# Reshaping an antibody against a CBS domain protein

The target was a CBS domain protein from Pseudonocardiaceae, or possibly one domain of it. Its site spanned helices, strands and loops, mixing hydrophobic patches with charged side chains.

Target sequence: MSPTSTPSAAATTAVREVVDRNLATVEPDATLQDVAEELALDEIGVVVVQHGHEPIGLISERDLVTVLASGGDLETQATDLMTVDLVTAGEDTSVADVGRLMVDARVRHVLVRGPGERDDPDNGPVTGIVSMRDVVRFLLDDLG

Starting antibody Fv: VH: EVTLKESGPALVKPTQTLTLTCTFSGFSASNSGTLLGWIRQPPGKALEWLANIIGKDLKFYNPSLKNRLTISKDTSKNQVVLTMTNMDPVDTATYYCARSKYSSFAVWGQGTMVTVSS VL: DIQMTQSPSSLSASVGDRVTITCLASEDIDYKLAWYQQKPGKAPKLLIYAADNLESGVPSRFSGSGSGTDYTLTISSLQPEDFATYYCQQSKTSRFTFGGGTKVEIK

Residues are numbered sequentially along each chain, rather than by an antibody scheme. Every structure and binding effect described here was computed, and none was measured.

## Asparagine in place of heavy-chain Lys101

The first design put asparagine in place of heavy-chain Lys101 in CDR-H3, whose backbone hydrogen-bonded to target Asp85. Its predicted binding paralleled that of the starting antibody, which remained the current lead. Asn101 made no lasting contact, but heavy-chain Ser103 now rested against target Asp85, perhaps offsetting the loss.

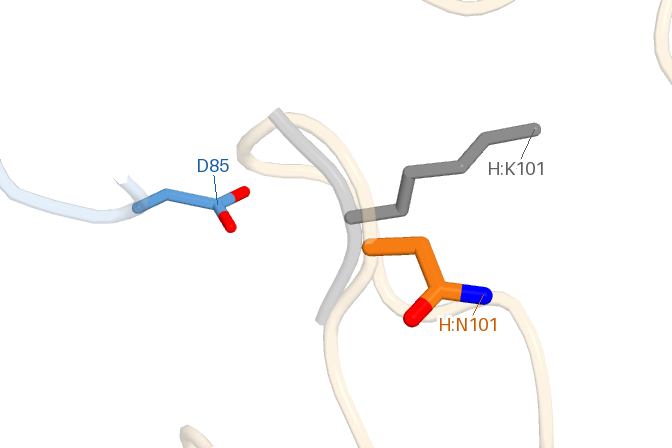
Asparagine (orange) in place of heavy-chain Lys101 (gray), with target Asp85 (blue). Throughout, dashed lines are the polar contacts of just the one model drawn; the description keeps to bonds found in a majority of the models.

## Arginine in place of heavy-chain Ser28

This design had arginine in place of heavy-chain Ser28, a CDR-H1 residue that grazed target Asp120. Here the substitution kept predicted binding about steady and was not retained. Arg28 formed a salt bridge with target Asp119, while heavy-chain Asn31 lost its hydrogen bond to target Asp120, plausibly an even trade.

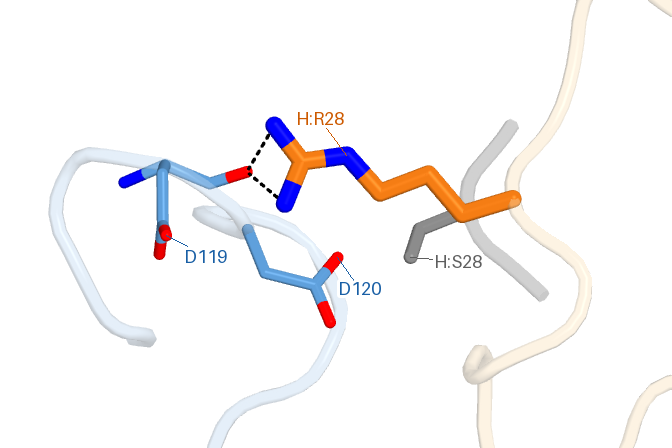
Arginine in place of heavy-chain Ser28, with target Asp119 and Asp120.

## Glutamate in place of light-chain Asp52, isoleucine in place of Phe96

The light chain received glutamate in place of Asp52, which paired with target Arg106, and isoleucine in place of Phe96, which lay against target Val84. There was reason to expect weaker binding than the current lead's, and both were dropped. The complex could not be modelled reliably, so no contacts explained the decline.

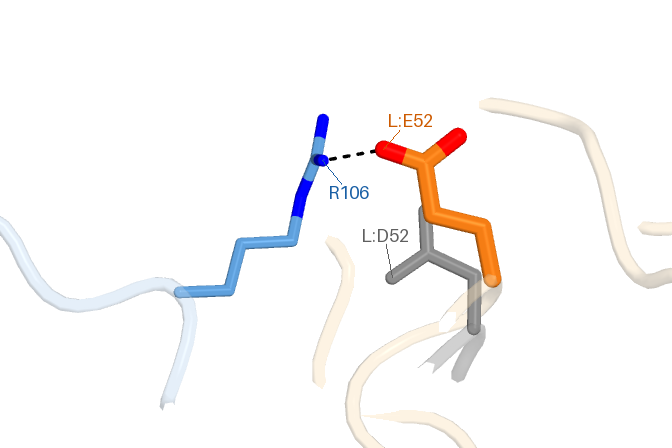
Glutamate in place of light-chain Asp52, with target Arg106.

## Glycine in place of heavy-chain Ser103

Next came glycine in place of heavy-chain Ser103 in CDR-H3. The serine hydrogen-bonded to the backbone of target Val84 and, through its own backbone, to target Asp85. Computed for this substitution was far tighter binding, and the design became the current lead.

Gly103 kept the bond to Asp85 and gave up the one to Val84. The backbones of light-chain Lys92 and Ser94 gained hydrogen bonds to target Thr83 and Met82, respectively, and heavy-chain Phe60 shifted from target Thr79 to Val84. Removing the side chain probably let the surrounding loops settle closer.

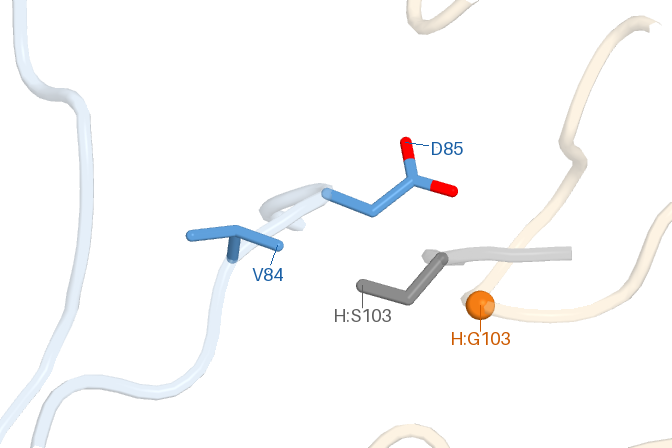
Glycine in place of heavy-chain Ser103, with target Val84 and Asp85.

## Asparagine in place of heavy-chain Asp57, valine in place of light-chain Ala50

Asparagine in place of heavy-chain Asp57, which brushed target His51, came with valine in place of light-chain Ala50, which sat against target Arg106. In predicted binding, this design fell far short of the current lead and was discarded.

Asn57 still only brushed His51, while Val50 contacted target Ala105 and Arg106. Heavy-chain Tyr102 lost contact with that alanine, and light-chain Lys92 lost its bond to target Thr83. The branched valine may have wedged the surfaces apart, although neither substitution was tested alone.

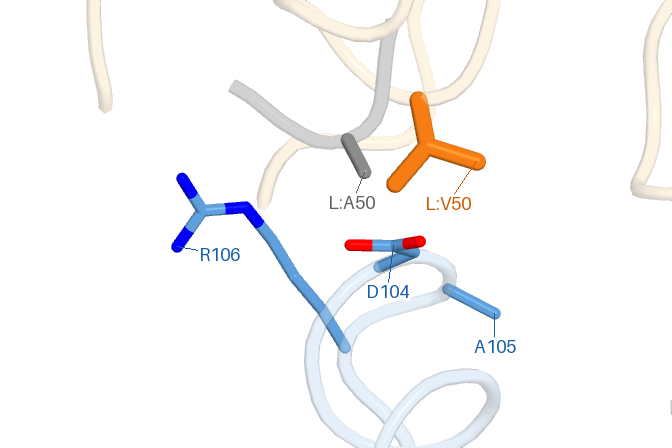
Valine in place of light-chain Ala50, with target Asp104, Ala105 and Arg106.

## Phenylalanine in place of heavy-chain Leu58, valine in place of light-chain Thr93

This design put phenylalanine in place of heavy-chain Leu58, a CDR-H2 residue touching target Ile56, and valine in place of light-chain Thr93, which skimmed target Asp80, Leu81 and Met82. Here the pair raised predicted binding, and both entered the current lead.

Phe58 spread across target Pro28, His51, Ile56 and Thr79, and heavy-chain Asp57 gained a hydrogen bond to that histidine. Val93 remained peripheral. The broad ring probably covered its patch better than leucine, though the gain belonged to the pair.

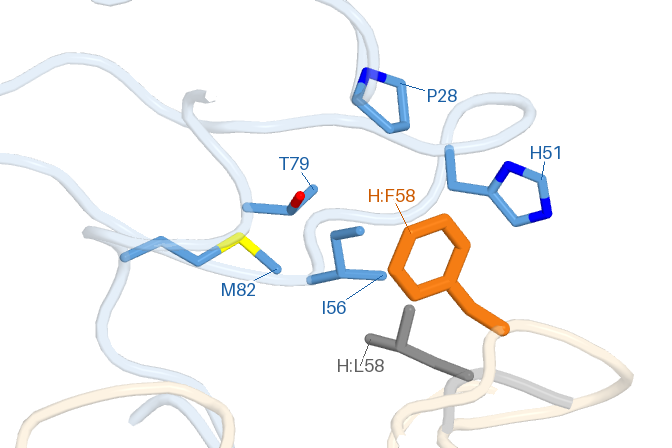
Phenylalanine in place of heavy-chain Leu58, with target Pro28, His51, Ile56, Thr79 and Met82.

## Leucine in place of heavy-chain Phe58, aspartate in place of light-chain Ser94

Leucine in place of heavy-chain Phe58 took the ring off that patch. It came with aspartate in place of light-chain Ser94, which hydrogen-bonded to the target backbone at Thr79 and Met82. There was reason to expect much weaker binding, so the current lead stood.

No dependable model of the complex emerged. Since earlier leads had tolerated leucine, suspicion fell on the aspartate, which could not donate a hydrogen bond as serine's hydroxyl did and may have repelled target Asp80.

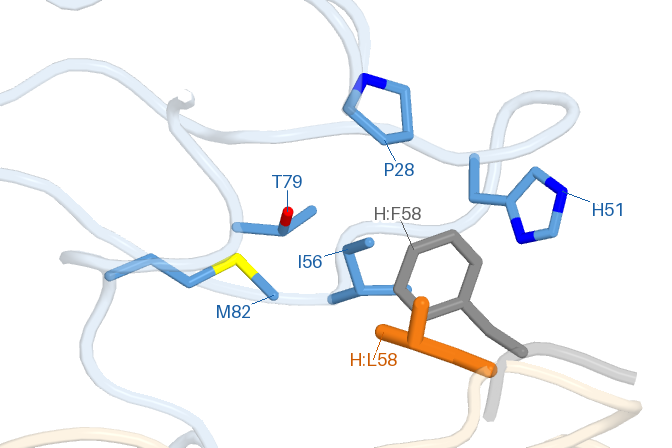
Leucine in place of heavy-chain Phe58, with target Pro28, His51, Ile56, Thr79 and Met82.

## Threonine in place of heavy-chain Gly33

Threonine in place of heavy-chain Gly33 added a side chain where CDR-H1 lightly met target Glu54, Asp85, Arg113 and Asn123. Computed binding was essentially unaltered, and glycine stayed. Thr33 hydrogen-bonded to target Arg113, but that bond may only have repaid the cost of displacing water.

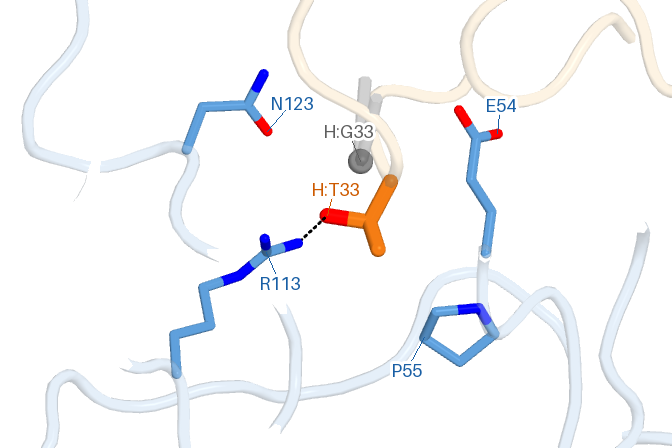
Threonine in place of heavy-chain Gly33, with target Glu54, Pro55, Arg113 and Asn123.

## Histidine in place of heavy-chain Leu35, serine in place of light-chain Lys92

Histidine went in place of heavy-chain Leu35, which lay against target Val84 and Asp85. Serine went in place of light-chain Lys92, which had a salt bridge to target Asp63 and a backbone bond to Thr83. The design was predicted to underperform the current lead by a wide margin and was set aside.

Both new residues made only glancing contact, and heavy-chain Lys101 lost its bond to target Asp85. Lost hydrophobic packing and lost charge pairing could each have contributed.

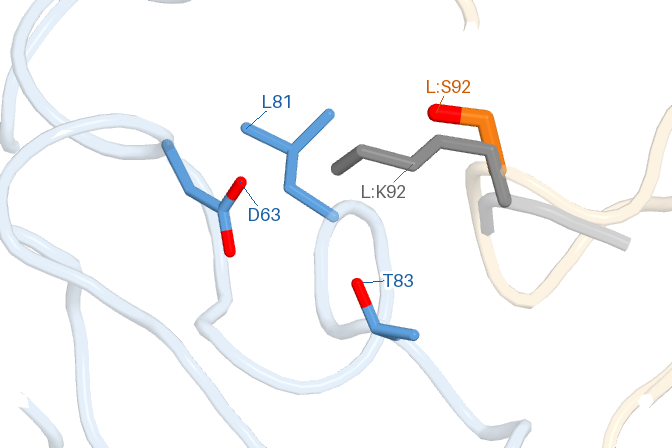
Serine in place of light-chain Lys92, with target Asp63, Leu81 and Thr83.

## Valine in place of heavy-chain Ile54

Valine in place of heavy-chain Ile54 shortened a CDR-H2 side chain touching target Ile56 and Val84. Here modelled binding held roughly steady, and isoleucine was kept. Val54 reached only Ile56, but a new backbone hydrogen bond from heavy-chain Lys56 to target Glu54 may have compensated.

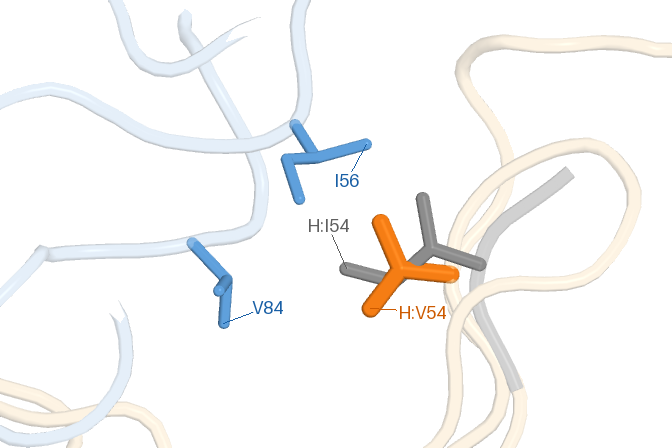
Valine in place of heavy-chain Ile54, with target Ile56 and Val84.

## Asparagine in place of light-chain Tyr31 and Lys92

The light chain took asparagine in place of both Tyr31, which leaned on target Arg106, and Lys92, the partner of target Asp63 and Thr83. Weaker binding than the current lead's was expected, and neither was kept.

Asn31 still contacted Arg106, and Asn92 preserved the backbone bond to Thr83, but the salt bridge disappeared. Both designs lacking Lys92 thus fared worse, suggesting that its charge mattered, though each carried another substitution.

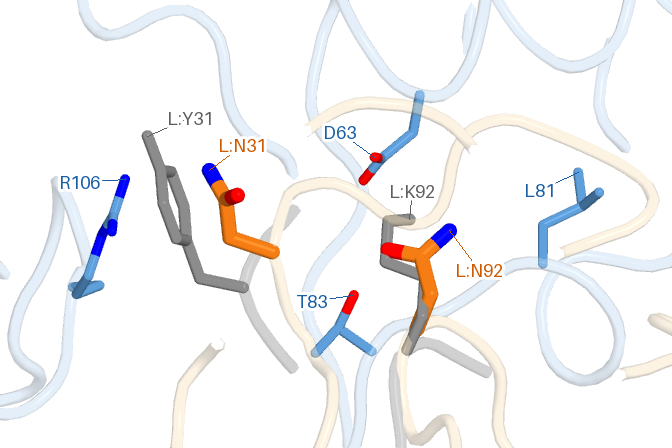
Asparagine in place of light-chain Tyr31 and Lys92, with target Asp63, Leu81, Thr83 and Arg106.

## Tryptophan in place of light-chain Phe96

Tryptophan in place of light-chain Phe96 enlarged the CDR-L3 ring resting on target Val84. The computation gave tighter binding, making this design the current lead. Trp96 covered target Asp85 as well as Val84, and light-chain Val93 settled against target Leu81. The larger indole probably filled space that phenylalanine had left open.

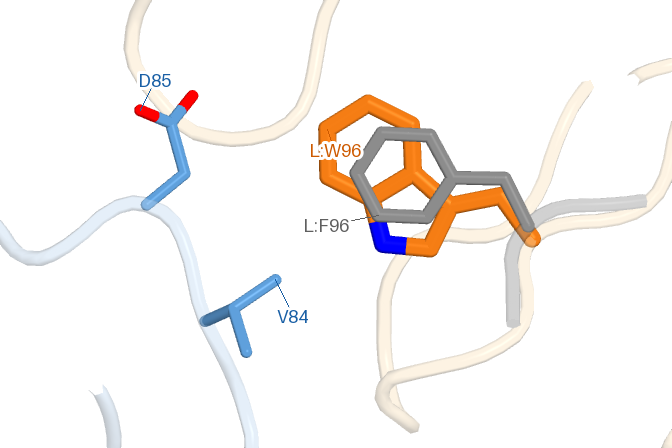
Tryptophan in place of light-chain Phe96, with target Val84 and Asp85.

## Arginine in place of heavy-chain Ser104, tyrosine in place of light-chain Trp96

Arginine in place of heavy-chain Ser104, which scarcely reached target Asp85, accompanied tyrosine in place of light-chain Trp96, which covered target Val84 and Asp85. Predicted binding trailed that of the current lead, and both were rejected.

Arg104 formed no salt bridge with Asp85, and Tyr96 touched only Val84, as phenylalanine had. The smaller ring was a plausible cause, but a cost from arginine could not be excluded.

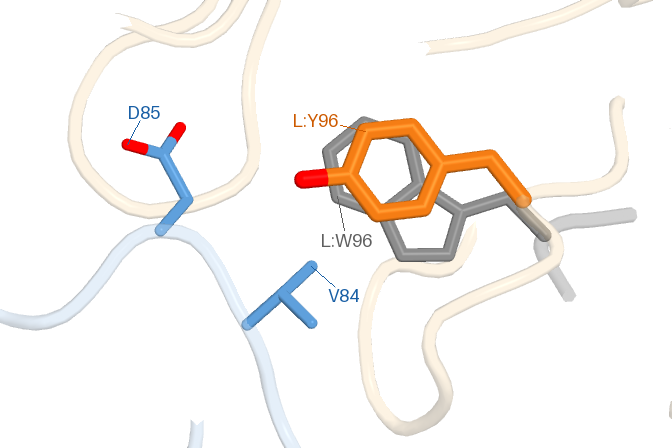
Tyrosine in place of light-chain Trp96, with target Val84 and Asp85.

## Glutamate in place of heavy-chain Ser32

This design had glutamate in place of heavy-chain Ser32, a CDR-H1 residue that touched target Glu54 and hydrogen-bonded to target Arg113 and Asn123. Here predicted binding stayed about level, and the current lead was unchanged. Glu32 lost the side-chain hydrogen bonds and brought a like charge near Glu54, so the contacts did not explain this tolerance.

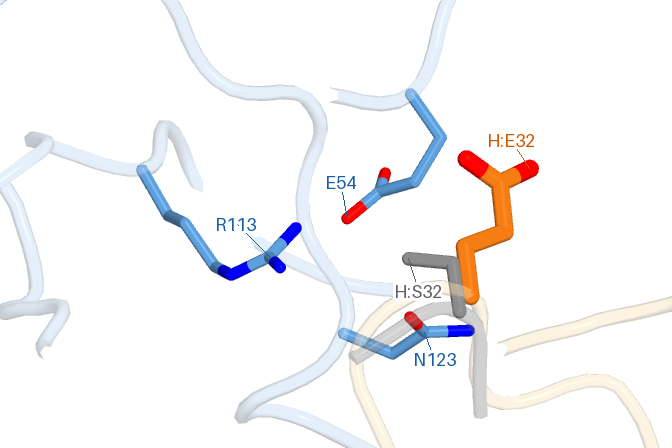
Glutamate in place of heavy-chain Ser32, with target Glu54, Arg113 and Asn123.

## Asparagine in place of heavy-chain Ser32

Asparagine in place of heavy-chain Ser32 offered an amide to the same target partners, Glu54, Arg113 and Asn123. There was reason to expect neither stronger nor weaker binding, and serine remained. Asn32 bonded more extensively with Asn123 but lost Arg113. Together with glutamate, this suggested that the position's exact polar contacts mattered little.

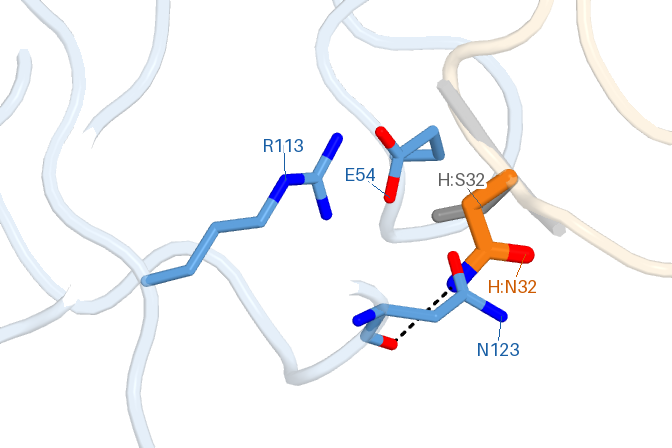
Asparagine in place of heavy-chain Ser32, with target Glu54, Arg113 and Asn123.

## Tyrosine in place of light-chain Ser91

Tyrosine in place of light-chain Ser91 added a ring where CDR-L3 grazed target Thr83. Computed binding was much the same as the current lead's, and the substitution was not adopted. Tyr91 likewise only grazed Thr83, so its bulk apparently added little useful surface. Heavy-chain Lys101 lost its bond to target Asp85 without evident cost.

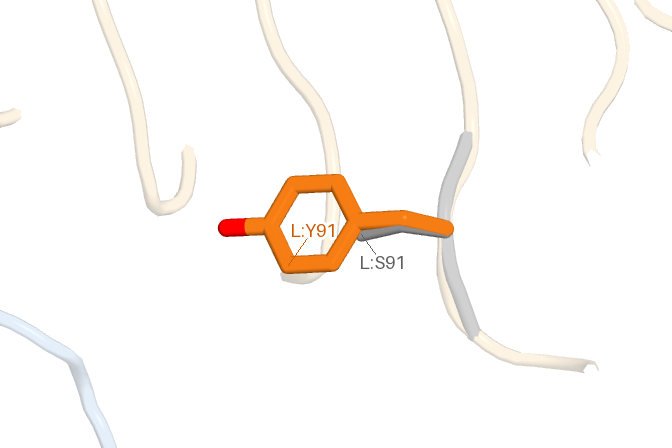
Tyrosine in place of light-chain Ser91, with no target residue near enough to be drawn.

## The resulting antibody

The best design carried glycine in place of Ser103 and phenylalanine in place of Leu58 in the heavy chain, with valine in place of Thr93 and tryptophan in place of Phe96 in the light chain. It was predicted to bind far better than the starting antibody, and its interface was modelled with confidence.

Final sequence: VH: EVTLKESGPALVKPTQTLTLTCTFSGFSASNSGTLLGWIRQPPGKALEWLANIIGKDFKFYNPSLKNRLTISKDTSKNQVVLTMTNMDPVDTATYYCARSKYGSFAVWGQGTMVTVSS VL: DIQMTQSPSSLSASVGDRVTITCLASEDIDYKLAWYQQKPGKAPKLLIYAADNLESGVPSRFSGSGSGTDYTLTISSLQPEDFATYYCQQSKVSRWTFGGGTKVEIK

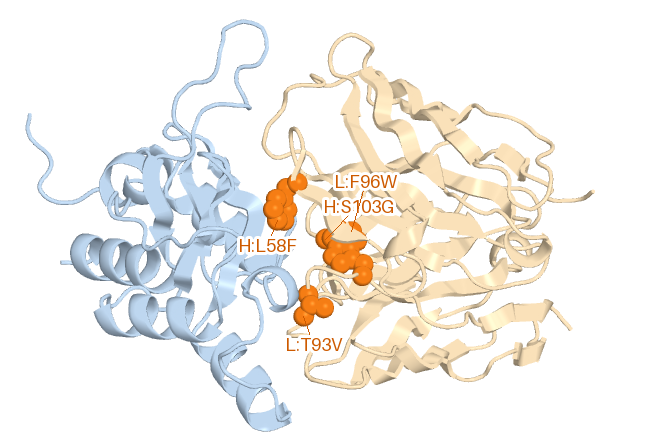
The final complex, with the target pale blue, the antibody pale orange and the substituted side chains as orange spheres.

## What the predictions favored

The predictions favored a close fit around the target loop from Met82 to Asp85. Target Val84 was enclosed by hydrophobic side chains: heavy-chain Leu35, Ile54 and Phe60, and light-chain Trp96. Target Asp85 took hydrogen bonds from CDR-H3, largely from its backbone. The clearest preferences, each shown by a lone substitution, were for glycine at heavy-chain position 103 and the large tryptophan ring at light-chain position 96.

Paired substitutions pointed less firmly to an aromatic residue at heavy-chain 58 and leucine at heavy-chain 35. In the light chain, they suggested a small residue at 50, a positive charge at 92 facing target Asp63, and serine at 94. Light-chain aspartates at 28, 30 and 52 met target arginines in the final model.

By the same evidence, the changes to avoid were added bulk at light-chain 50, a neutral residue at 92, an acid at 94 and a smaller side chain at 96. New polar contacts from CDR-H1 brought no clear predicted gain, whereas the designs that advanced fitted more closely around the central loop and the patch beside it.